Scientist: The target is molybdenum cofactor guanylyltransferase from Rhizobium rhizogenes.

Target sequence: MPGFIADPAEVPPFLLAGGRSSRMGVNKAFVSLGGEKLLTRIATRIGQRQTIPVALNADADWPDTEGLPLVPDTIPGKLGPLAGVLTAMRYTATHHPHASHLVTVPIDSPFFPIDLVAQLAEPIEGRNDIAIATSLGRDHPVFGLWPVSIADDLESWLLADEKRRVRDFLARHLVRTVDFPTIETAIGPLDPFFNINRPDDLIDAEKWLAALERTP

Starting minibinder sequence: RRRNNRRLTREELYFAGLMVRDLEAEGADFRSTDPATQRRNRRRLRPRFTDLDVFEAFIDQLYP

Folding the sequences together gives this model.
């Protein structure tokens, strides 16, 4: 039977570029991997299977959006990645009113599966269902397929308790988890949700990228 | 702008240096002693930093 989401290519995609990089003090979106900025690489990767343009959730003063619509948070206070998800829900309700769901990805994980959206959409059975990615026994909620329909609940939750955790919000809803296998490469198995936080991660990412590009 | 005595960590210097290298690939000349060029370089670097103290400390190392 076809799933609730008839065409995953019509799910609006969002890059979550808000958040903390204070440990390094530099915006990771402008770090280059394989000679290309992470922002550009990830936007291309999530957008290549989508019929709706990728939107960038980031601060209003973002310097170069590379033509992506810029959608800054409407709730003040920098309330974490779920504030970006709420922003994406509101934007989708306004600009893509036929879409029941949107998809989010972060800007620091360049190797996520090209078919991510299709796989996250598959277990969705209703308008209010959430899907999140998992790998190697870990949840990656920032790689999520989010229903537009729960925006008011998310907003109330964000405003009511500043110390609430993402997992506590998810517990209020029906969450489907989608497990993704490692990617086999010539230099070993790669976690598709590998993220770049430290200089060594960038060095490792260059090695993974070279291995992936050499494999036909 | 006052001098910033903040000491940059090895990781902060590494990533700040990548921002310079990226702008140099786009044609910026960070070795210029021309004040207008230095002001332009500062303006282009600023939005790539999320921490003002890190930014100012790095600028002080570039243009002492």
């Amino acid at each position: 039977m076809p799933g609730f989401i008839a065409d995953p290519a019509e799910v609006p995609p969002f890059l979550l570029a808000g958040g903390r990089s204070s440990r390094m003090g530099v915006n990771k979106a402008f770090v280059s991997l394989g000679g290309e900025k992470l922002l550009t690489r990830i936007a291309t990767r999530i957008g290549q299977r989508q019929t709706i343009p990728v939107a960038l959730n980031a601060d209003a003063d973002w310097p170069d959006t590379e033509g992506l619509p810029l959608v800054p948070d409407t709730i003040p206070g920098k309330l974490g990645p779920l504030a970006g998800v709420l922003t994406a829900m509101r934007y989708t309700a306004t600009h893509h009113p036929h879409a029941s769901h949107l998809v989010t990805v972060p800007i620091d994980s360049p190797f996520f599966p090209i078919d991510l959206v299709a796989q996250l959409a598959e277990p969705i059975e209703g308008r209010n269902d959430i899907a999140i990615a998992t790998s190697l026994g870990r949840d990656h909620p920032v790689f999520g397929l989010w229903p537009v329909s729960i925006a008011d609940d998310l907003e109330s939750w964000l405003l009511a308790d500043e110390k609430r955790r993402v997992r506590d919000f998810l517990a209020r809803h029906l969450v489907r988890t989608v497990d993704f296998p490692t990617i086999e490469t010539a230099i070993g198995p790669l976690d598709p949700f590998f993220n770049i936080n430290r200089p060594d991660d960038l060095i490792d990412a260059e090695k993974w990228l070279a291995a992936l590009e050499r494999t036909p | 702008r006052r001098r910033n005595n903040r000491r940059l960590t090895r990781e902060e210097l590494y990533f700040a240096g990548l921002m310079v290298r990226d702008l140099e690939a786009e044609g910026a000349d960070f070795r210029s002693t021309d004040p207008a060029t230095q002001r332009r370089n500062r303006r282009r670097l600023r939005p790539r930093f999320t921490d003002l103290d890190v930014f100012e400390a790095f600028i002080d190392q570039l243009y002492p």

All the structures and outcomes we discuss are computed predictions, not measurements.

In the binder, Ala16 on the first helix grazes target Val26, while Arg48 on the second rests against target Phe30, sits near Lys37 and shares a backbone hydrogen bond with Asn27. If I drop Ala16Glu/Arg48Lys, do I miss a better binder?

Colleague: No, drop it; predicted binding declines. No reliable pose emerges. A charge beside the target's hydrophobic Val26 may be unwelcome, but either mutation could be responsible.

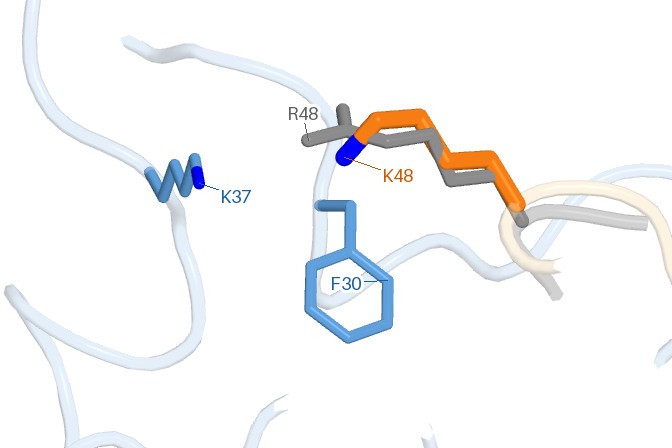
Arg48Lys near target Phe30 and Lys37, with the old side chain gray, the new one orange and target residues blue. Only one of the repeated predictions is pictured each time, with dashes for its possible hydrogen bonds; a bond that most other predictions lack is treated as absent in the text.

Scientist: Binder Asp22, on the first helix, forms a salt bridge with target Lys37. Does Asp22Gln bind less or more avidly than the start?

Colleague: About equally, by prediction, so Asp22 stays. Glutamine hydrogen-bonds to target Ser32 and the Phe30 backbone. That may offset its lost salt bridge and the contacts lost from binder Met19 to target Val26 and binder Glu26 to target Lys37.

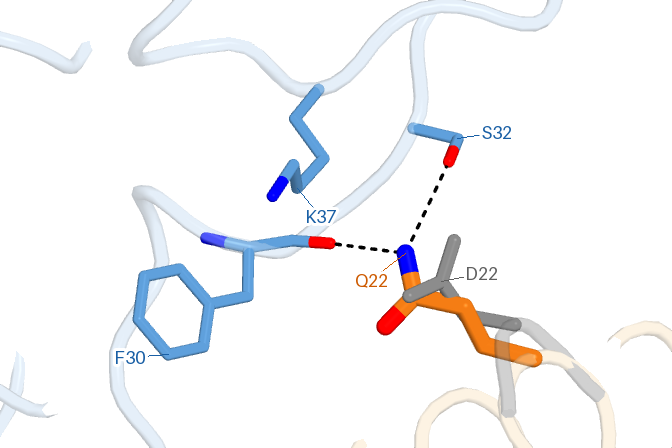
Asp22Gln with target Phe30, Ser32 and Lys37.

Scientist: I'm thinking about Arg48Ala/Asp51Asn. Binder Arg48 meets target Asn27 and Phe30, and Asp51, in the binder's loop, lies against target Gly25, bonded backbone to backbone. Worth it?

Colleague: Probably not; binding is predicted to fall, and the pose is uncertain. Backbone bonds need no particular side chain, so perhaps the packing on target Phe30 or the loop's shape suffers.

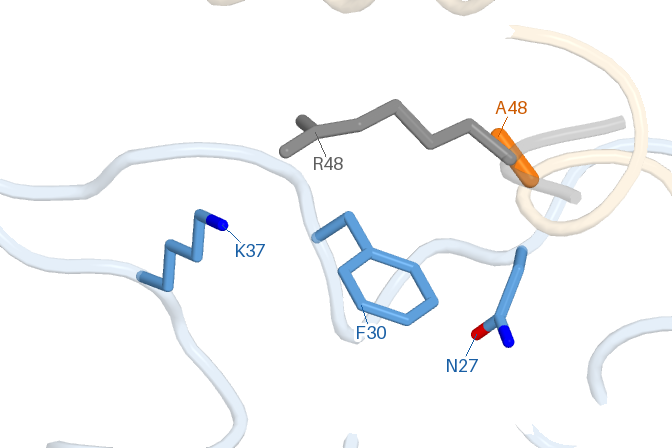
Arg48Ala with target Asn27, Phe30 and Lys37.

Scientist: Glu11, on the binder's first helix, makes a salt bridge with target Arg198 and touches Pro199. Would Glu11Tyr strengthen the grip?

Colleague: No, the predicted grip weakens. The mutant has no dependable pose, but tyrosine lacks the negative charge that pairs with arginine, a likely cost.

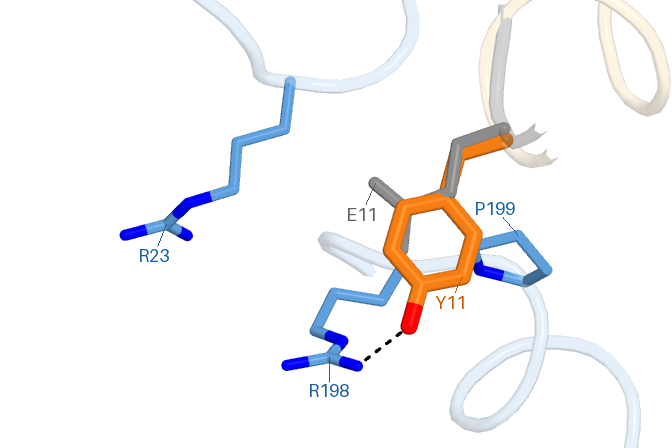
Glu11Tyr with target Arg23, Arg198 and Pro199.

Scientist: Beside that salt bridge, binder Glu12 leans on target Met24. Glu11Asp/Glu12Gln: keep or toss?

Colleague: Keep; predicted binding improves, and this becomes the working design. Asp11 retains target Arg198 and Pro199 and adds Met24, while Gln12 keeps Met24 and hydrogen-bonds to the target's Arg23 backbone. Binder Phe15 gains target Asn197, though binder Glu26 loses its salt bridge. The pair may fit more snugly around target Met24, but neither mutation can take sole credit.

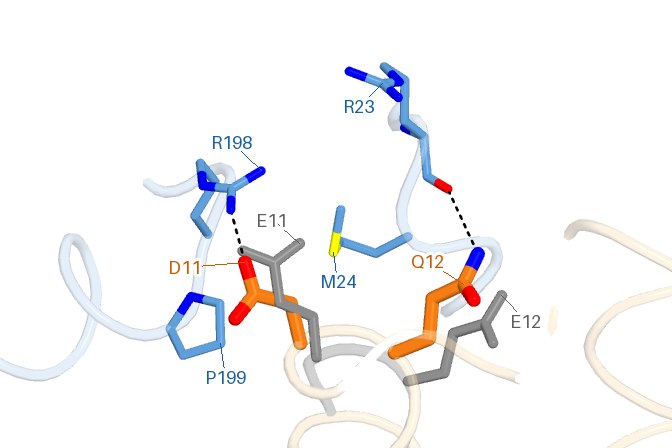
Glu11Asp/Glu12Gln with target Arg23, Met24, Arg198 and Pro199.

Scientist: Phe15, on the binder's first helix, nestles among target Met24, Val26, Val31, Asn197, Arg198 and Pro199. Is it correct that Phe15Ile outperforms the working design?

Colleague: No, it is predicted to underperform by a wide margin, with no trustworthy pose. A smaller, branched side chain probably cannot fill this largely hydrophobic site as the flat ring does.

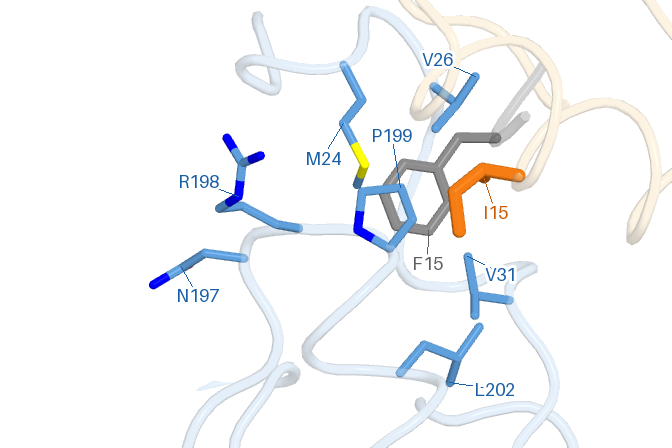
Phe15Ile amid target Met24, Val26, Val31, Arg198 and Pro199.

Scientist: Next door, binder Tyr14 rests on target Pro199. I'm tempted to skip Tyr14Phe. Would I miss a better binder?

Colleague: No, expected binding is about the same, so Tyr14 stays. Phenylalanine touches target Pro199 and Leu202, and binder Val54 meets target Gly25. The hydroxyl seems dispensable when the ring remains.

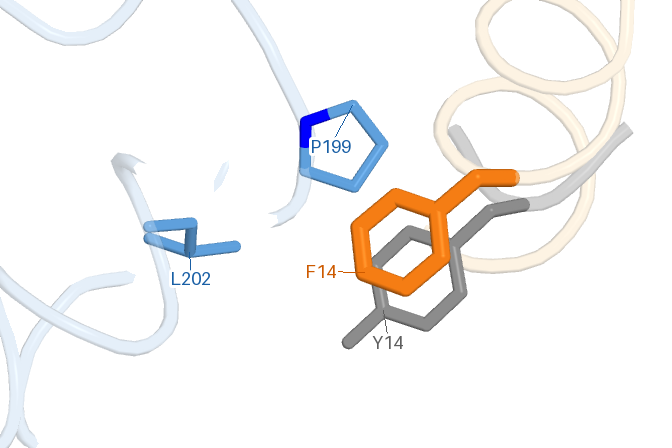
Tyr14Phe with target Pro199 and Leu202.

Scientist: Binder Gln12 touches target Met24 and hydrogen-bonds to the Arg23 backbone. Does Gln12Trp bind less or more avidly than the working design?

Colleague: Far less avidly, the prediction says. Without a credible pose, I can only infer that tryptophan is too bulky so close to the target's backbone and cannot replace the amide's hydrogen bond.

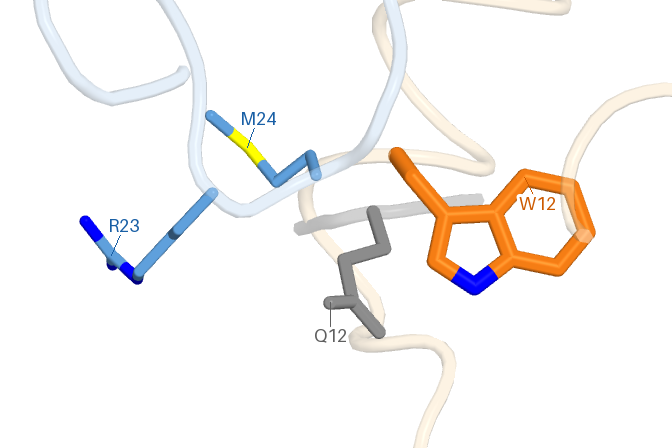
Gln12Trp with target Arg23 and Met24.

Scientist: Binder Phe15 spans the target's Met24 and Pro199 segments, and Pro47, on the binder's second helix, touches target Pro63. Is Phe15Leu/Pro47Asp worth it?

Colleague: Probably not; a fall in binding is predicted. Asp47 still touches target Pro63, and binder Gln12 gains a bond to the target's Met24 backbone. Leu15, however, keeps only target Met24, Val26 and Pro199. As with isoleucine, losing the ring is a plausible cause, although replacing proline may contribute.

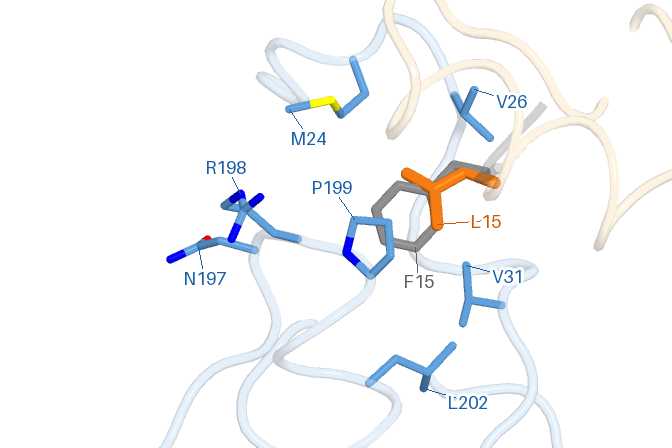
Phe15Leu amid target Met24, Val26, Val31, Arg198 and Pro199.

Scientist: Phe49, in the binder's loop, sits against target Val26. Would Phe49Gln tighten the grip?

Colleague: No, the computed grip is much weaker, and no convincing pose appears. A polar amide is a poor partner for valine, and the ring may also brace the binder's loop.

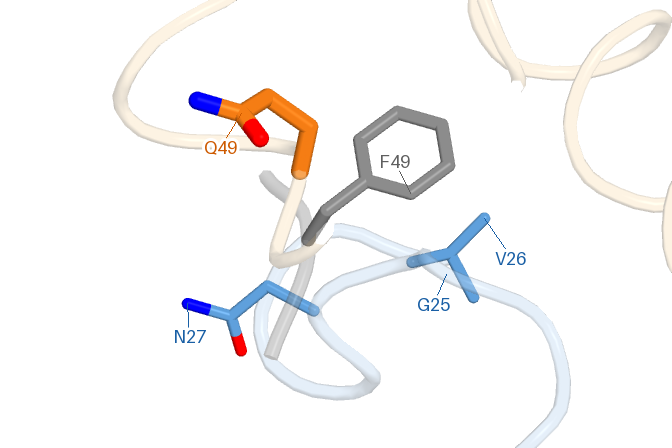
Phe49Gln with target Gly25, Val26 and Asn27.

Scientist: Binder Glu26, on the first helix, now only brushes target Lys37, while binder Phe49 has that valine contact. Glu26Trp/Phe49Tyr: keep or toss?

Colleague: Toss; modelled binding worsens. Trp26 finds no lasting target contact, and Tyr49 stays on target Val26. Binder Gln12 gains a bond to the target's Met24 backbone, while binder Phe15 loses target Asn197. These small shifts don't clearly explain the decline or single out either mutation.

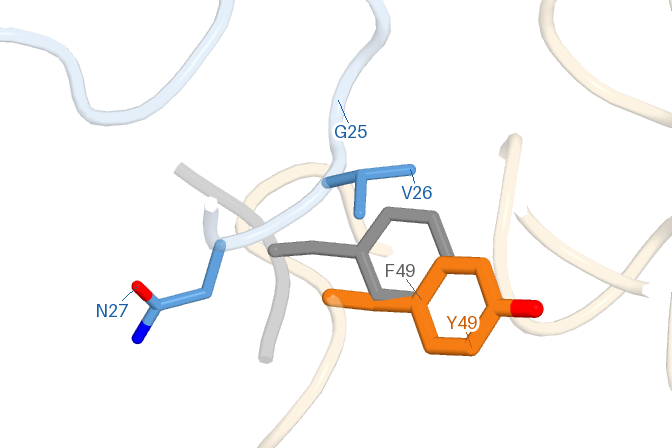
Phe49Tyr with target Gly25, Val26 and Asn27.

Scientist: In the binder's loop, Thr50 touches target Asn27 and hydrogen-bonds to the Gly25 backbone through both backbone and side chain. Is it fair to say Thr50Tyr outperforms the working design?

Colleague: No, predicted performance is on par, so Thr50 stays. Tyrosine keeps the backbone bond, lies along target Gly25, Val26 and Asn27, and hydrogen-bonds to Asn27. That may simply compensate for losing threonine's side-chain bond.

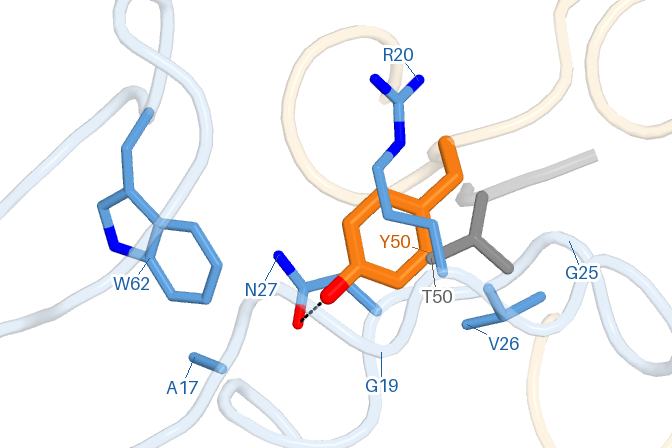
Thr50Tyr with nearby target residues, including Gly25, Val26 and Asn27.

Scientist: Binder Asp11 pairs with target Arg198 and touches Met24 and Pro199. Would leaving out Asp11Ile cost me a better binder?

Colleague: No, leave it out; predicted binding declines. Isoleucine touches target Met24 and Arg198, and binder Val54 reaches target Gly25, but the salt bridge and Pro199 contact are gone. As with tyrosine, a neutral side chain seems a poor substitute for the acid.

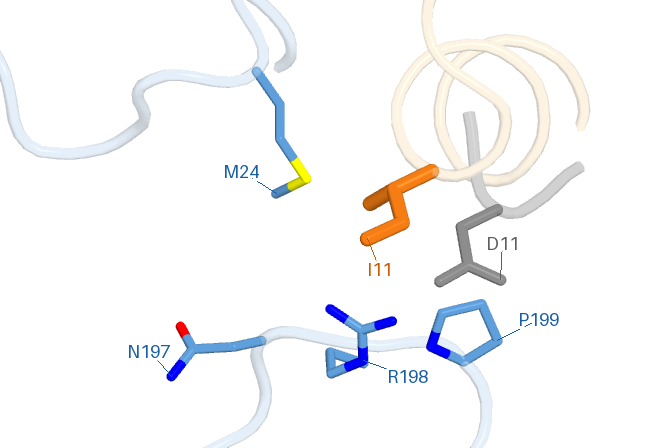
Asp11Ile with target Met24, Asn197, Arg198 and Pro199.

Scientist: In the working design, binder Asp22 hardly reaches target Lys37. Does Asp22Leu bind less or more avidly?

Colleague: Less avidly, by prediction. Leucine settles against target Phe30, and binder Arg48 is no longer near the like charge of target Lys37. Both look helpful, so the contacts don't explain the result. Since glutamine is tolerated in the starting design, this position may prefer a polar side chain.

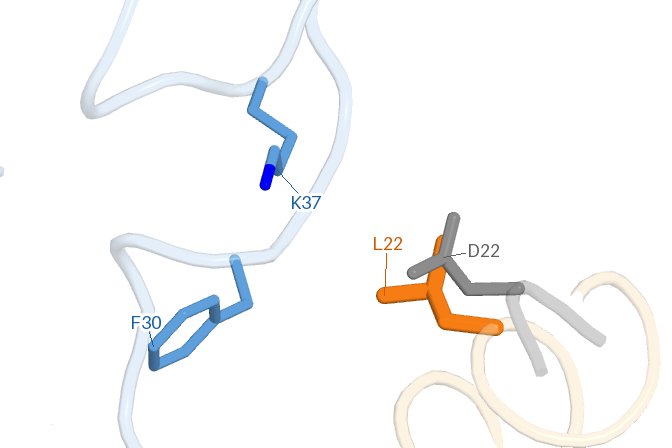
Asp22Leu with target Phe30 and Lys37.

Scientist: I'm considering Asp11Met/Leu18Ala on the binder's first helix. Asp11 holds the salt bridge to target Arg198, and Leu18 skims target Leu202. Worth it?

Colleague: Probably not; binding is expected to fall. Met11 touches target Met24, Pro199 and Ile203 without a salt bridge, Ala18 just grazes target Ser32, and binder Phe15 loses target Asn197 and Arg198. This fits a preference for an acid at position 11, though trimming Leu18 may also matter.

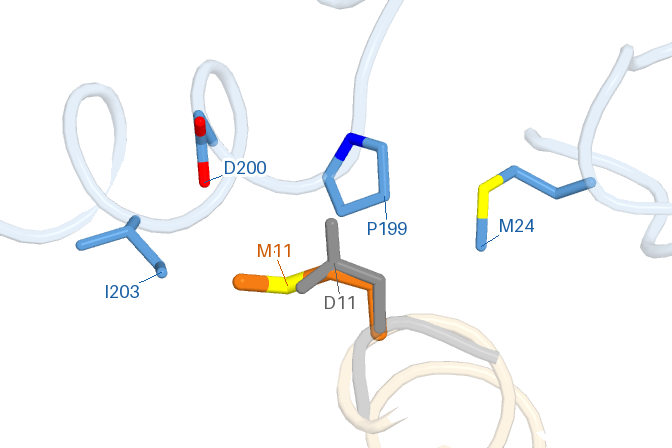
Asp11Met with target Met24, Pro199, Asp200 and Ile203, the old binder laid onto the new pose.

Scientist: Binder Ala16 makes only glancing contact with target Val26. Would Ala16Ile strengthen the grip?

Colleague: Yes, predicted binding strengthens, and Ile16 joins the working design. It presses against target Val26, which binder Phe49 gives up. Binder Gln12 gains a hydrogen bond to the target's Met24 backbone, binder Phe15 reaches target Leu202, and the binder's Pro47 backbone bonds to target Asn27. The larger hydrophobic side chain probably fills space that alanine leaves empty and that charged glutamate would suit poorly.

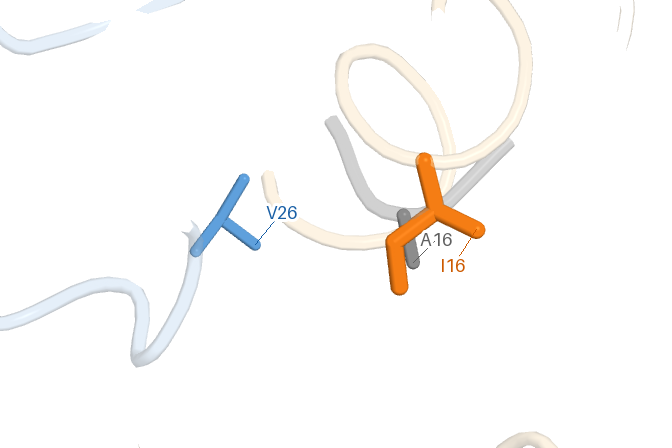
Ala16Ile with target Val26.

Scientist: Met19, on the binder's first helix, lies against target Val26, Phe30 and Val31. Is it correct that Met19Phe outperforms the working design?

Colleague: Correct; it is predicted to bind better, so we carry it forward. Phenylalanine touches the same target residues, so new partners don't explain the gain. A rigid ring may cover this hydrophobic patch more fully than flexible methionine.

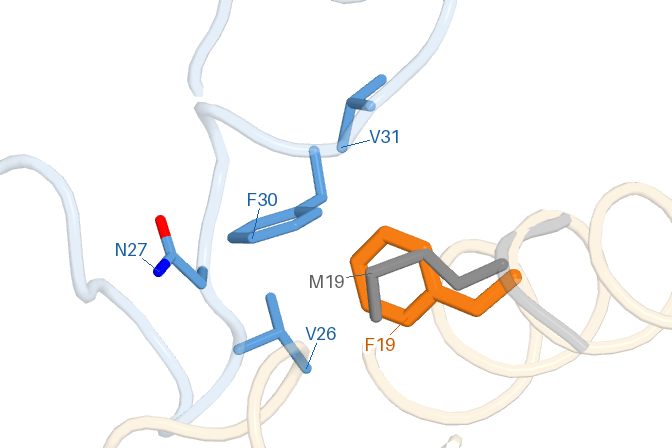
Met19Phe with target Val26, Asn27, Phe30 and Val31.

Scientist: Which design is best overall?

Colleague: The one carrying Glu11Asp/Glu12Gln/Ala16Ile/Met19Phe, predicted to bind far better than the start.

Final sequence: RRRNNRRLTRDQLYFIGLFVRDLEAEGADFRSTDPATQRRNRRRLRPRFTDLDVFEAFIDQLYP

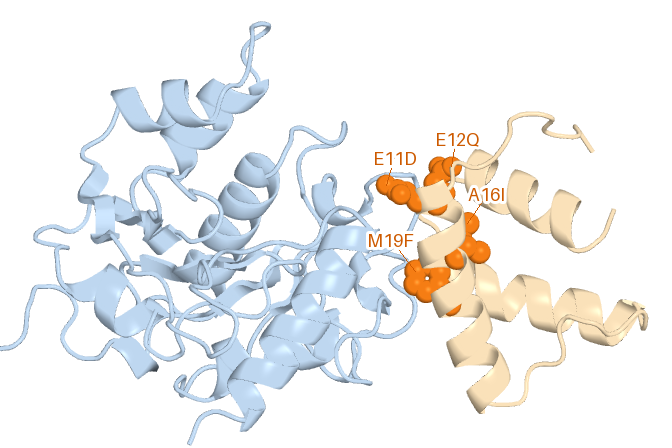
The final complex, with the target pale blue, the binder pale orange and the Glu11Asp/Glu12Gln/Ala16Ile/Met19Phe side chains as orange spheres.

Scientist: What does this target want from a binder?

Colleague: The predictions favor a hydrophobic helix face over target Met24, Val26, Phe30, Val31 and Pro199, with phenylalanine at binder positions 15 and 19, isoleucine at 16, and tyrosine or phenylalanine at 14. Alongside it, they favor an acid at 11 for target Arg198 and a slim polar residue at 12 for the target's backbone, with aspartate and glutamine the best pairing tried.

Binder residues 47, 48, 50 and 51 supply backbone hydrogen bonds to target Asn27 and Gly25, so their geometry seems worth preserving, though 50 accepts tyrosine. Binder Phe49 may support that loop even without its direct contact. Position 22, near target Ser32, fares best when polar.

The predictions argue against removing the acid at 11, putting tryptophan at 12 or leucine at 22, and giving up the rings at 15 and 49. Added hydrophobic bulk is favored where the helix faces target Val26, while the polar edges are better served by charge pairing and hydrogen bonds.